The target was a DUF6699 domain-containing protein from the Boletales, an order of fungi. Its binding site combined a helical face, several strands and the loops around them.

Target sequence: MALHPLLDCGPNLMFNVARDLAYVRLRPDCSPTRLQEPAVHPSISHMTIAIFETWSIEVMVMNPRGITVHDVLFRIREHLNRSVAAHEMHGPLHAVAMHSFRARCRADPREHAQGVKRVDFLGPKVFFNGLTRARDGSDSWDLHFSHGV

Starting design, a 93-residue minibinder: VLEELKEVLKRLLRRAGLSDEFVDRIADKIIEFFRRLRENRGYTDEELRELADRFARSIIFADIDDEDDLEYYLIYMLYRDVYDFERLYRRRR

Folding the sequences together gives this model.
């Protein structure tokens, strides 16, 4: 099972998960049509993406061609753009999330009404930095983040 | 290597408004964590330098003035850097 190169750790894809997918950038020699290629070879229709030990993202498609690179990016962004439940605001990471939330609201005041989002718990490491397969051989993957370049 | 990395971290941590006591305390905590990685996880000097370089970015990007909040933030970012390093760069061990 081979991961698409765009989803591997490295500089192939510029994806700030705190921003809309419209801001995703590829290397100049990479066609945007590659985002529609299968995320994994041979293709799969279901995968689980873990964020540390905090959240789990389910990616599931009915398309016979399987999950695409775009499907993965979309699900990551959609998940992290969700509001945080009350029980998730309780814990040692609250200060990190509040700091990130205030910064996000300074950039766009309309964000005040939405409250803290899951992406705020990432602090400044908001750039997609690849997937690695779980060592247990399952269809589970670990999601990594980096600071910007 | 650990003494070298400690001095680098102290220089990065010396910012306007941070106490010398805070800088020394946090540098000690971070270096103790690196020592445990060397002893318990077999990190080489090169791996510790690479980890320290990645962690230095968390210090540089921090925009937190409260020392208690900053301490918690830095320990959390160190945990995240180790989590990634173990899975991205040491997965073959």
């Amino acid at each position: 099972m081979a991961l698409h190169p765009l989803l591997d750790c490295g500089p192939n894809l510029m994806f700030n998960v705190a921003r809309d997918l419209a801001y995703v950038r590829l290397r100049p020699d990479c066609s945007p049509t590659r985002l529609q290629e299968p995320a994994v070879h041979p293709s799969i229709s279901h995968m689980t993406i873990a964020i540390f030990e905090t959240w789990s993202i389910e990616v599931m498609v009915m398309n016979p061609r399987g999950i695409t690179v775009h499907d993965v990016l979309f699900r990551i962004r959609e998940h992290l753009n969700r509001s945080v439940a009350a029980h998730e605001m309780h814990g040692p990471l609250h200060a990190v999330a509040m700091h990130s939330f205030r910064a996000r609201c300074r950039a766009d005041p309309r964000e005040h009404a939405q409250g803290v989002k899951r992406v705020d718990f990432l602090g400044p490491k908001v750039f997609f930095n690849g997937l690695t397969r779980a060592r247990d051989g399952s269809d589970s993957w670990d999601l990594h983040f980096s600071h910007g370049v | 290597v650990l003494e070298e990395l400690k001095e680098v971290l102290k220089r990065l941590l010396r910012r306007a408004g941070l106490s010398d006591e805070f800088v020394d305390r946090i540098a000690d905590k971070i270096i103790e964590f690196f020592r445990r990685l060397r002893e318990n996880r077999g990190y080489t000097d090169e791996e510790l330098r690479e980890l320290a370089d990645r962690f230095a970015r968390s210090i540089i990007f921090a925009d937190i003035d409260d020392e208690d909040d900053l301490e918690y933030y830095l320990i959390y970012m160190l945990y995240r850097d180790v989590y990634d390093f173990e899975r991205l760069y040491r997965r073959r061990r």

The binder's fourth helix ran across this site. At one end, its Y72, Y73 and Y76 covered a nonpolar patch around target P92, L93 and V96. Further along, binder R80 and Y83 met target F52, while binder D84, R87 and L88 lay against the target strand bearing D142 and H144. The binder's third helix reached target loop residues P124 and H147.

All structures and changes in binding described here were computed, not measured at the bench. Each step made one or two swaps in the current lead, the best design up to that point, and was judged against it.

Step 1 combined F61A with L88R and was predicted to weaken binding. Binder F61 had rested on target P124 and H147, and binder L88 on target C9 and H144. The variant could not be placed reliably, so its contacts were unknown. Shrinking one nonpolar side chain or giving the other a charge could each have been responsible.

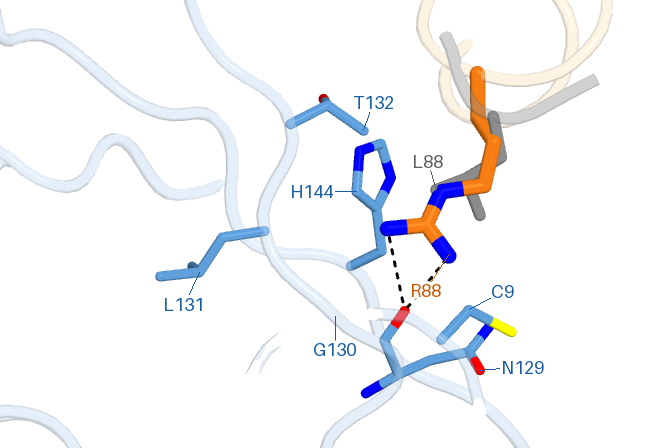
L88R near target C9, N129 and H144, with the old side chain in gray, the new one in orange and target residues in blue. Each close-up shows one of several predicted models, with close polar atoms joined by dashes; the discussion ignores those that don't recur across predictions.

Step 2, S58Q with D69T, was expected to reduce affinity. Binder S58 had hydrogen-bonded to target H147, whereas binder D69 only grazed target A95. A longer glutamine may have fitted poorly where serine had sat, but no dependable structure emerged to check this, and the starting design stayed.

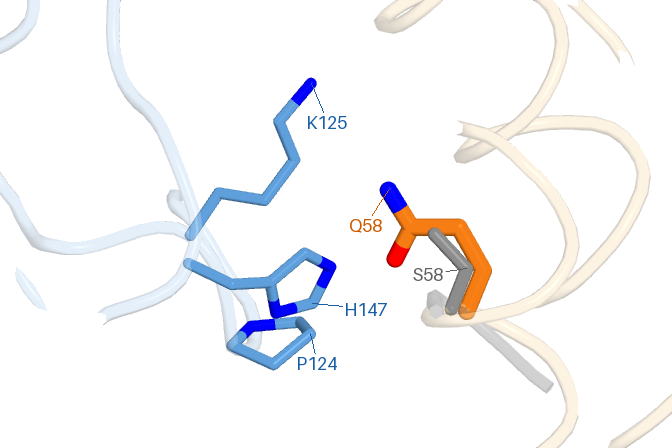
S58Q beside target P124, K125 and H147.

In step 3, Y72D and L88R left predicted affinity about unchanged. Binder D72 kept the tyrosine's contact with target P92 but lost L93. Binder R88 still lay on target C9 and H144 and added a hydrogen bond to the target backbone at N129, showing how arginine's hydrocarbon stem can pack while its tip bonds. Elsewhere, losses included the salt bridge from binder D84 to target K125. Gains and losses may have cancelled, and neither swap was kept.

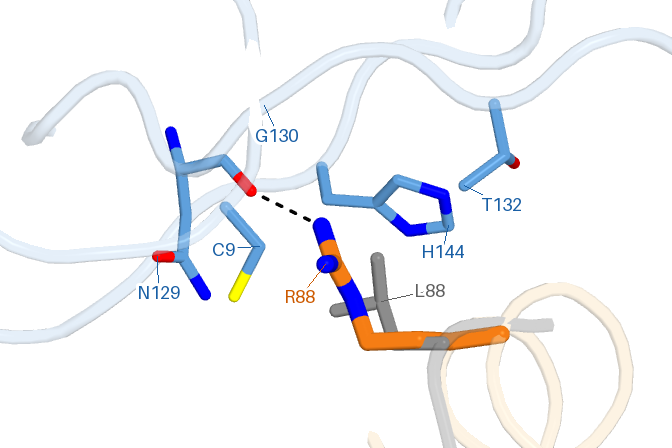
L88R among target C9, N129, T132 and H144.

Step 4 made Y83I alone, and the design was predicted to bind far more weakly. Binder Y83 had packed against target F52 and hydrogen-bonded to both that residue's backbone and target D142. Isoleucine is shorter and has no hydroxyl, so the starting design probably depended on the tyrosine's reach or bonding. The variant's position on the target remained uncertain.

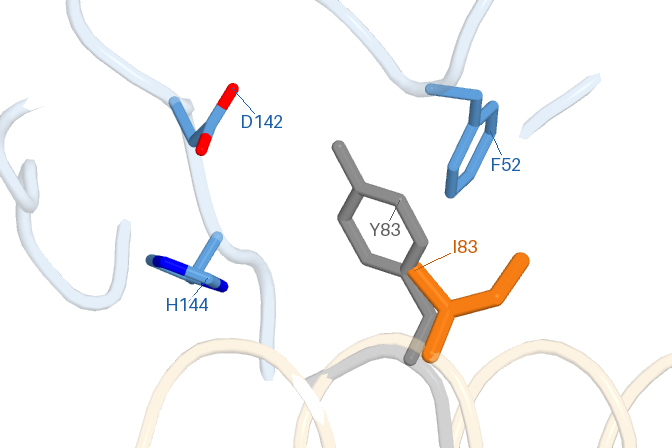
Y83I next to target F52, D142 and H144.

Step 5 paired R57Y with R87L and was expected neither to help nor to hurt. Binder Y57 stayed on target H147, trading a hydrogen bond to the target's G148 backbone for contact with V149. Binder L87 touched target D142 and H144 as arginine had, but could not form the salt bridge to D142. New salt bridges elsewhere, from binder D63 to target R106 and binder R92 to target D8, may have compensated. The current lead did not change.

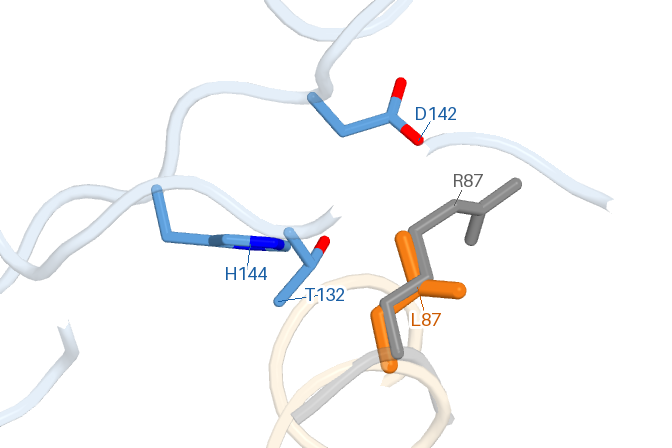
R87L with target T132, D142 and H144.

Y83T, in step 6, was expected to reduce affinity sharply. Threonine has a hydroxyl, but holds it close to the backbone, probably too far away to replace the tyrosine's bonds to target F52 and D142. It also lacks the broad ring. No trustworthy complex was obtained to confirm that reading.

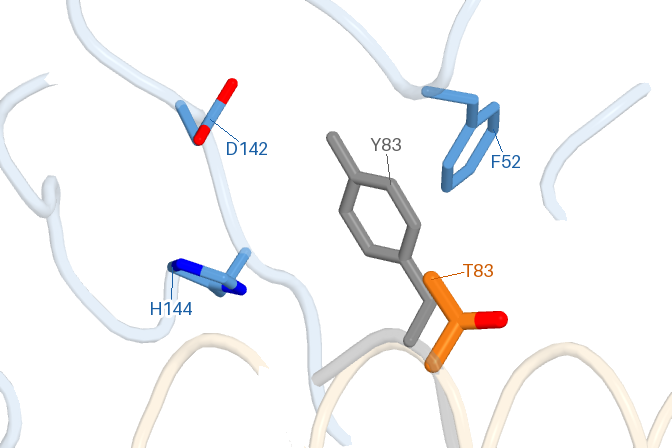
Y83T next to target F52, D142 and H144.

Step 7 introduced I75L, which was expected to enhance affinity. Neither side chain at this fourth-helix position made lasting contact with the target, although binder D63 gained a salt bridge to target R106. Leucine generally suits a helix better than isoleucine, which branches near the backbone, so the benefit may have been indirect. This design became the current lead.

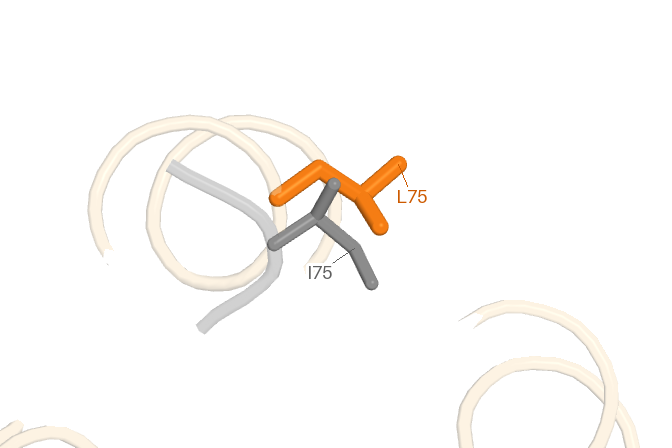
I75L, with no target residue near enough to be drawn.

With Y79P and L88R, step 8 was predicted to bind more weakly. Binder Y79 had only brushed target F52 and E53, while binder L88 had sat on target C9 and H144. The new arrangement could not be established. Proline lacks the backbone hydrogen that helps hold a helix together, making it a plausible culprit, though it was not tested alone.

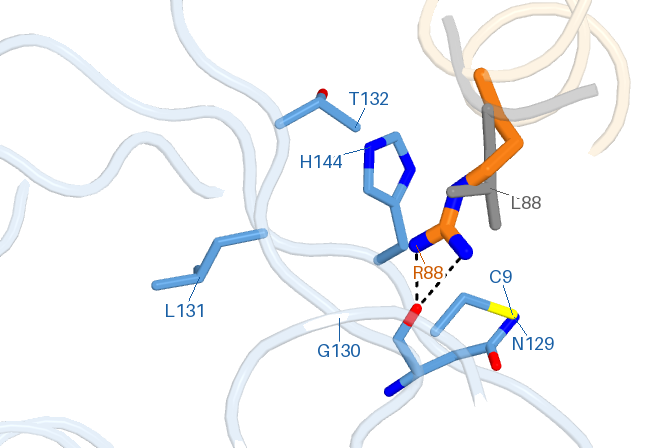
L88R in the vicinity of target C9, N129, T132 and H144.

Step 9 made R54D and was predicted to tighten binding. Binder R54, in the third helix, had no consistent partner on the target. Aspartate formed a salt bridge with target K125, and its backbone hydrogen-bonded to target H147. Replacing a positive charge with a negative one near that lysine probably outweighed the losses, which included hydrogen bonds from binder Y76 and R80 to the target backbone. R54D joined I75L in the current lead.

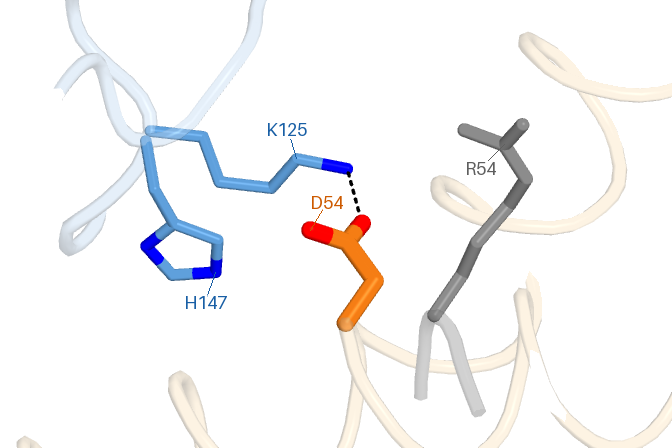
R54D beside target K125 and H147.

Step 10 tried Y72D by itself, with little predicted effect on affinity. Once more the aspartate retained target P92 and let go of L93. The ring at binder position 72 therefore seemed dispensable, which also hinted that L88R had been roughly neutral in step 3. The swap was not adopted.

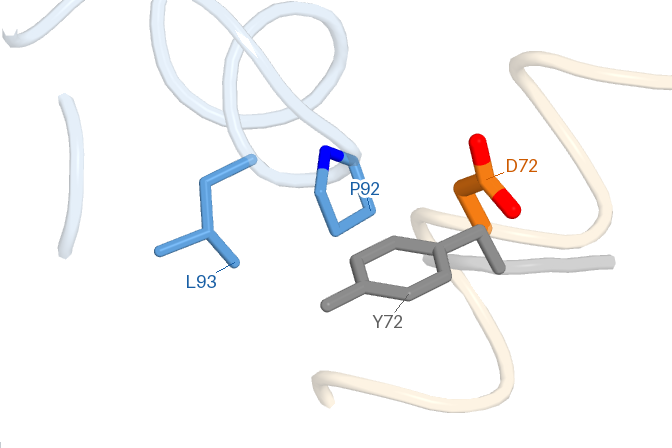
Y72D alongside target P92 and L93.

R87K and L88R together, in step 11, were expected to hurt binding. Binder K87 preserved the salt bridge to target D142 but no longer touched H144. Binder R88 kept the leucine's contacts and again bonded to the backbone of target N129. Nearby, binder Y83 lost its hydrogen bond to target D142. Conserving the charge at position 87 had not conserved the local fit, though the cost could not be assigned to either swap.

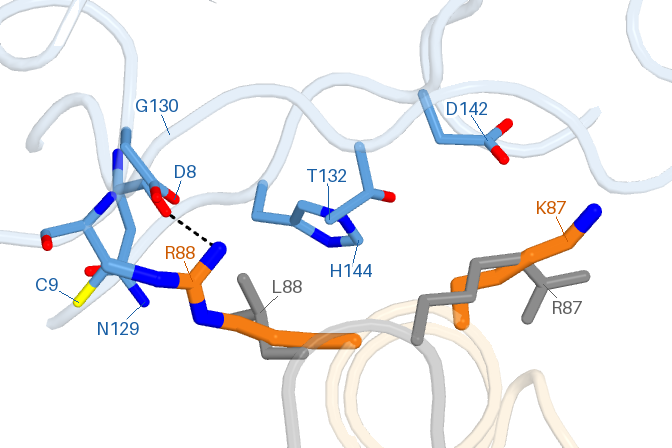
R87K and L88R near target C9, N129, D142 and H144.

Step 12 brought in R80Y and L88E, and predicted affinity fell steeply. Binder R80 had lain against target F52 and L122 and bonded to the latter's backbone. A rigid tyrosine might have crowded that space, while glutamate at binder position 88 put a negative charge where leucine had met target C9 and H144. Both ideas remained conjecture, since the variant had no reliable placement.

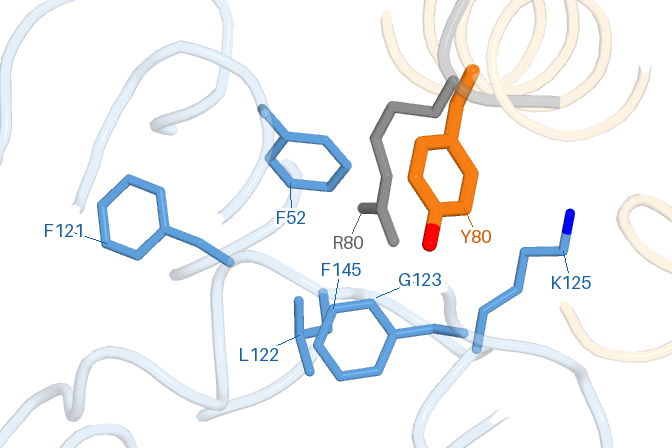
R80Y among target F52, F121, L122 and K125.

Step 13 combined F33Q with Y83I and was predicted to bind about as well as the current lead. Binder position 33, in the second helix, made no steady contact before or after. Binder I83 still touched target F52 but lacked the tyrosine's hydrogen bonds. The contacts did not explain the contrast with step 4. Either F33Q or the inherited I75L and R54D may have cushioned the loss, a reminder that a swap's effect depends on the rest of the sequence. Neither swap went forward.

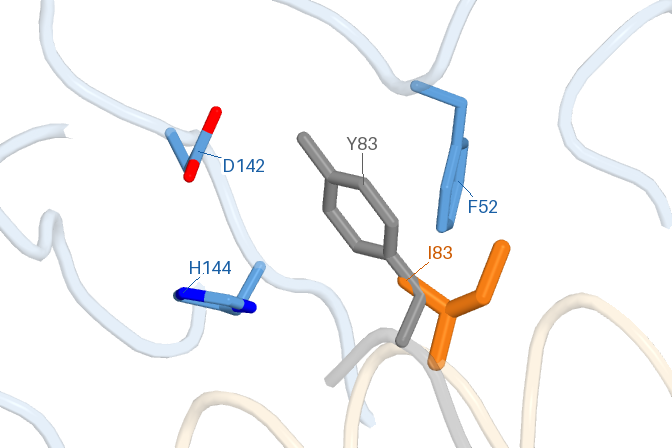
Y83I with target F52, D142 and H144 around it.

In step 14, L88A was expected to reduce affinity. Alanine still reached target H144 but fell short of C9, and a new salt bridge from binder R92 to target D8 apparently did not make up the difference. As a single swap, this gave the clearest evidence that binder position 88 benefited from a side chain long enough to span both target residues.

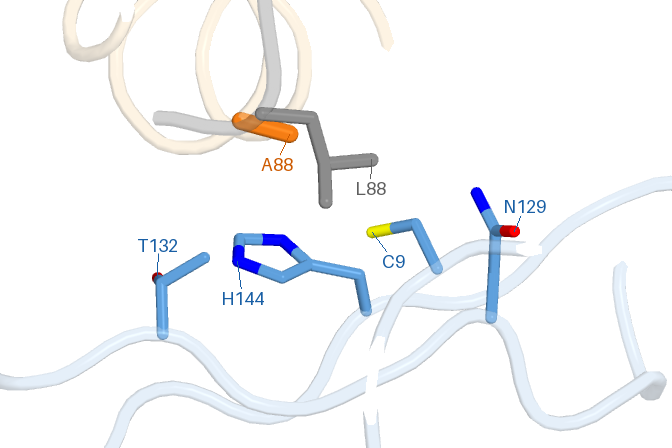
L88A near target C9, N129, T132 and H144.

Step 15, R57K with R80M, was predicted to bind more tightly. Binder K57 remained on target H147, and binder M80 on target F52 and L122, while each gave up a hydrogen bond to the target backbone. Flexible, uncharged methionine plausibly suited those nonpolar neighbours, and it removed a positive charge that had started out close to target K125. Binder A62 also gained contact with target P124, and the backbones of binder S58 and D63 bonded to target H147 and R106, respectively. The credit could not be divided, and both swaps entered the current lead.

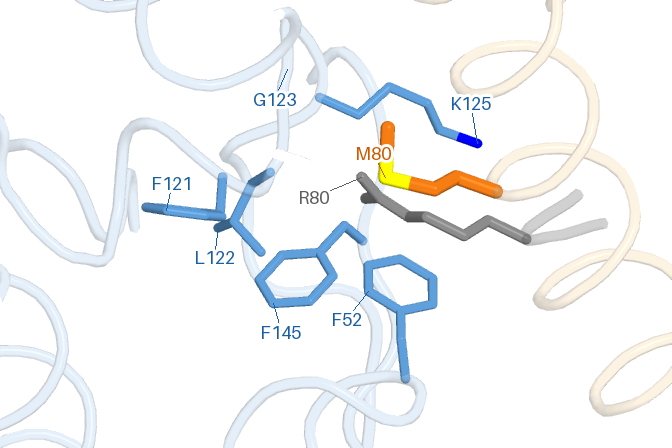
R80M among target F52, F121, L122 and K125.

Step 16 applied R87K and L88R to that design and was expected to hurt binding badly. Binder position 87 shifted its contact from target H144 to D142. Binder R88 stayed on target C9 and H144, this time without bonding to N129. The contacts just gained by binder S58, A62 and D63 disappeared as others formed, suggesting a wider shift, though these changes did not clearly explain the size of the drop.

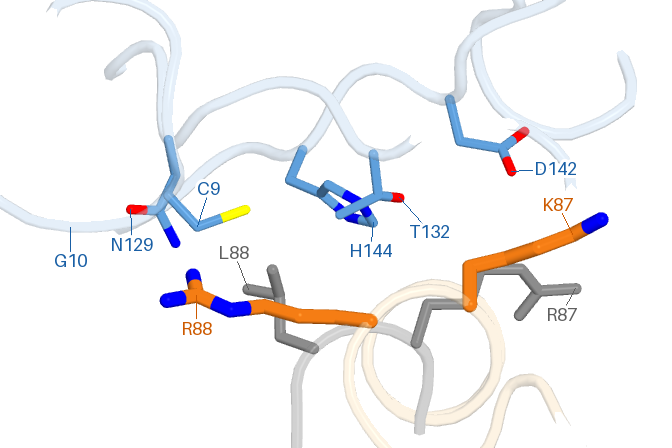
R87K and L88R beside target C9, T132, D142 and H144.

Step 17 paired F61L with D84S and was expected to enhance affinity. Binder L61 kept the phenylalanine's contact with target H147. Binder S84 still packed against and hydrogen-bonded to target H144, but lost the aspartate's bond to the backbone of target F145. Binder D54 now bonded to target H147 through its side chain instead of its backbone. Smaller residues seemed sufficient at both positions, although the contacts gave no clear reason for the gain. Both swaps were kept.

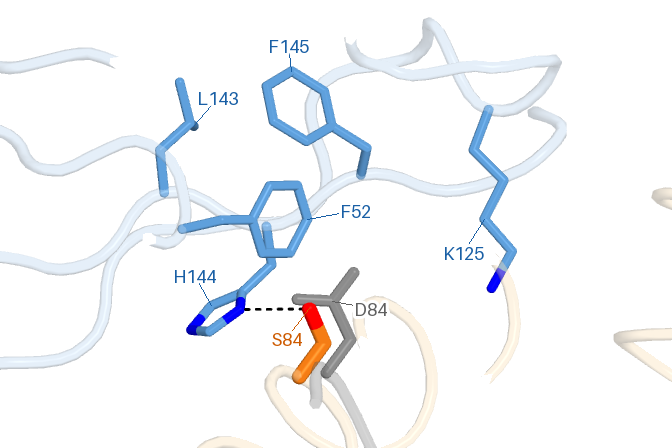
D84S near target K125, H144 and F145.

The best design overall carried R54D, R57K, F61L, I75L, R80M and D84S. It was predicted to bind far more tightly than the starting design, with a confidently modelled interface.

Final sequence: VLEELKEVLKRLLRRAGLSDEFVDRIADKIIEFFRRLRENRGYTDEELRELADDFAKSIILADIDDEDDLEYYLLYMLYMDVYSFERLYRRRR

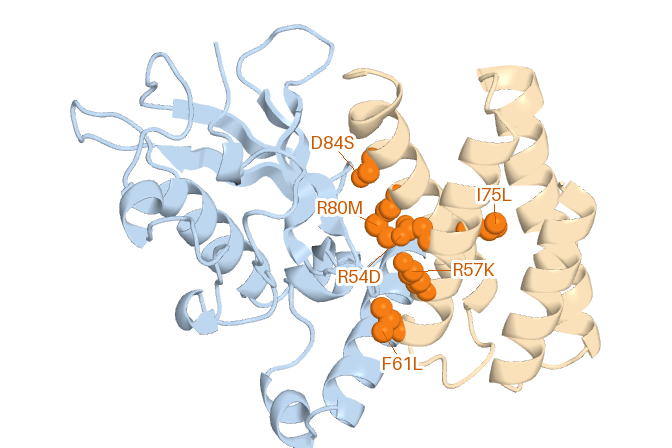
The whole final complex, with the target in pale blue, the binder in pale orange and side chains that differ from the start as orange spheres.

The predictions favored a binder whose fourth helix laid nonpolar side chains along the site: Y73 and Y76 around target V96, M80 against target F52 and L122, and L88 across target C9 and H144. Tyrosine was the safest choice at binder position 83, joining target F52 and D142, although one variant tolerated isoleucine. A small polar residue at binder position 84 sufficed for target H144, and leucine was preferred to isoleucine at position 75, off the contact surface.

Around that core, the predictions favored acidic residues facing the target's positive charges, most clearly binder D54 opposite target K125. In the final model, binder D81 also met that lysine, and the binder loop's D63, D65 and D66 paired with target R102 or R106, though these were never swapped. Binder K57, S58 and L61 gathered around target H147.

The swaps to avoid, by these predictions, were alanine at binder position 88, short branched residues at 83 in the starting background, and R87K combined with L88R. Alanine at 61, glutamine at 58, threonine at 69, proline at 79, tyrosine at 80 and glutamate at 88 also deserved caution, although each was seen only alongside another swap.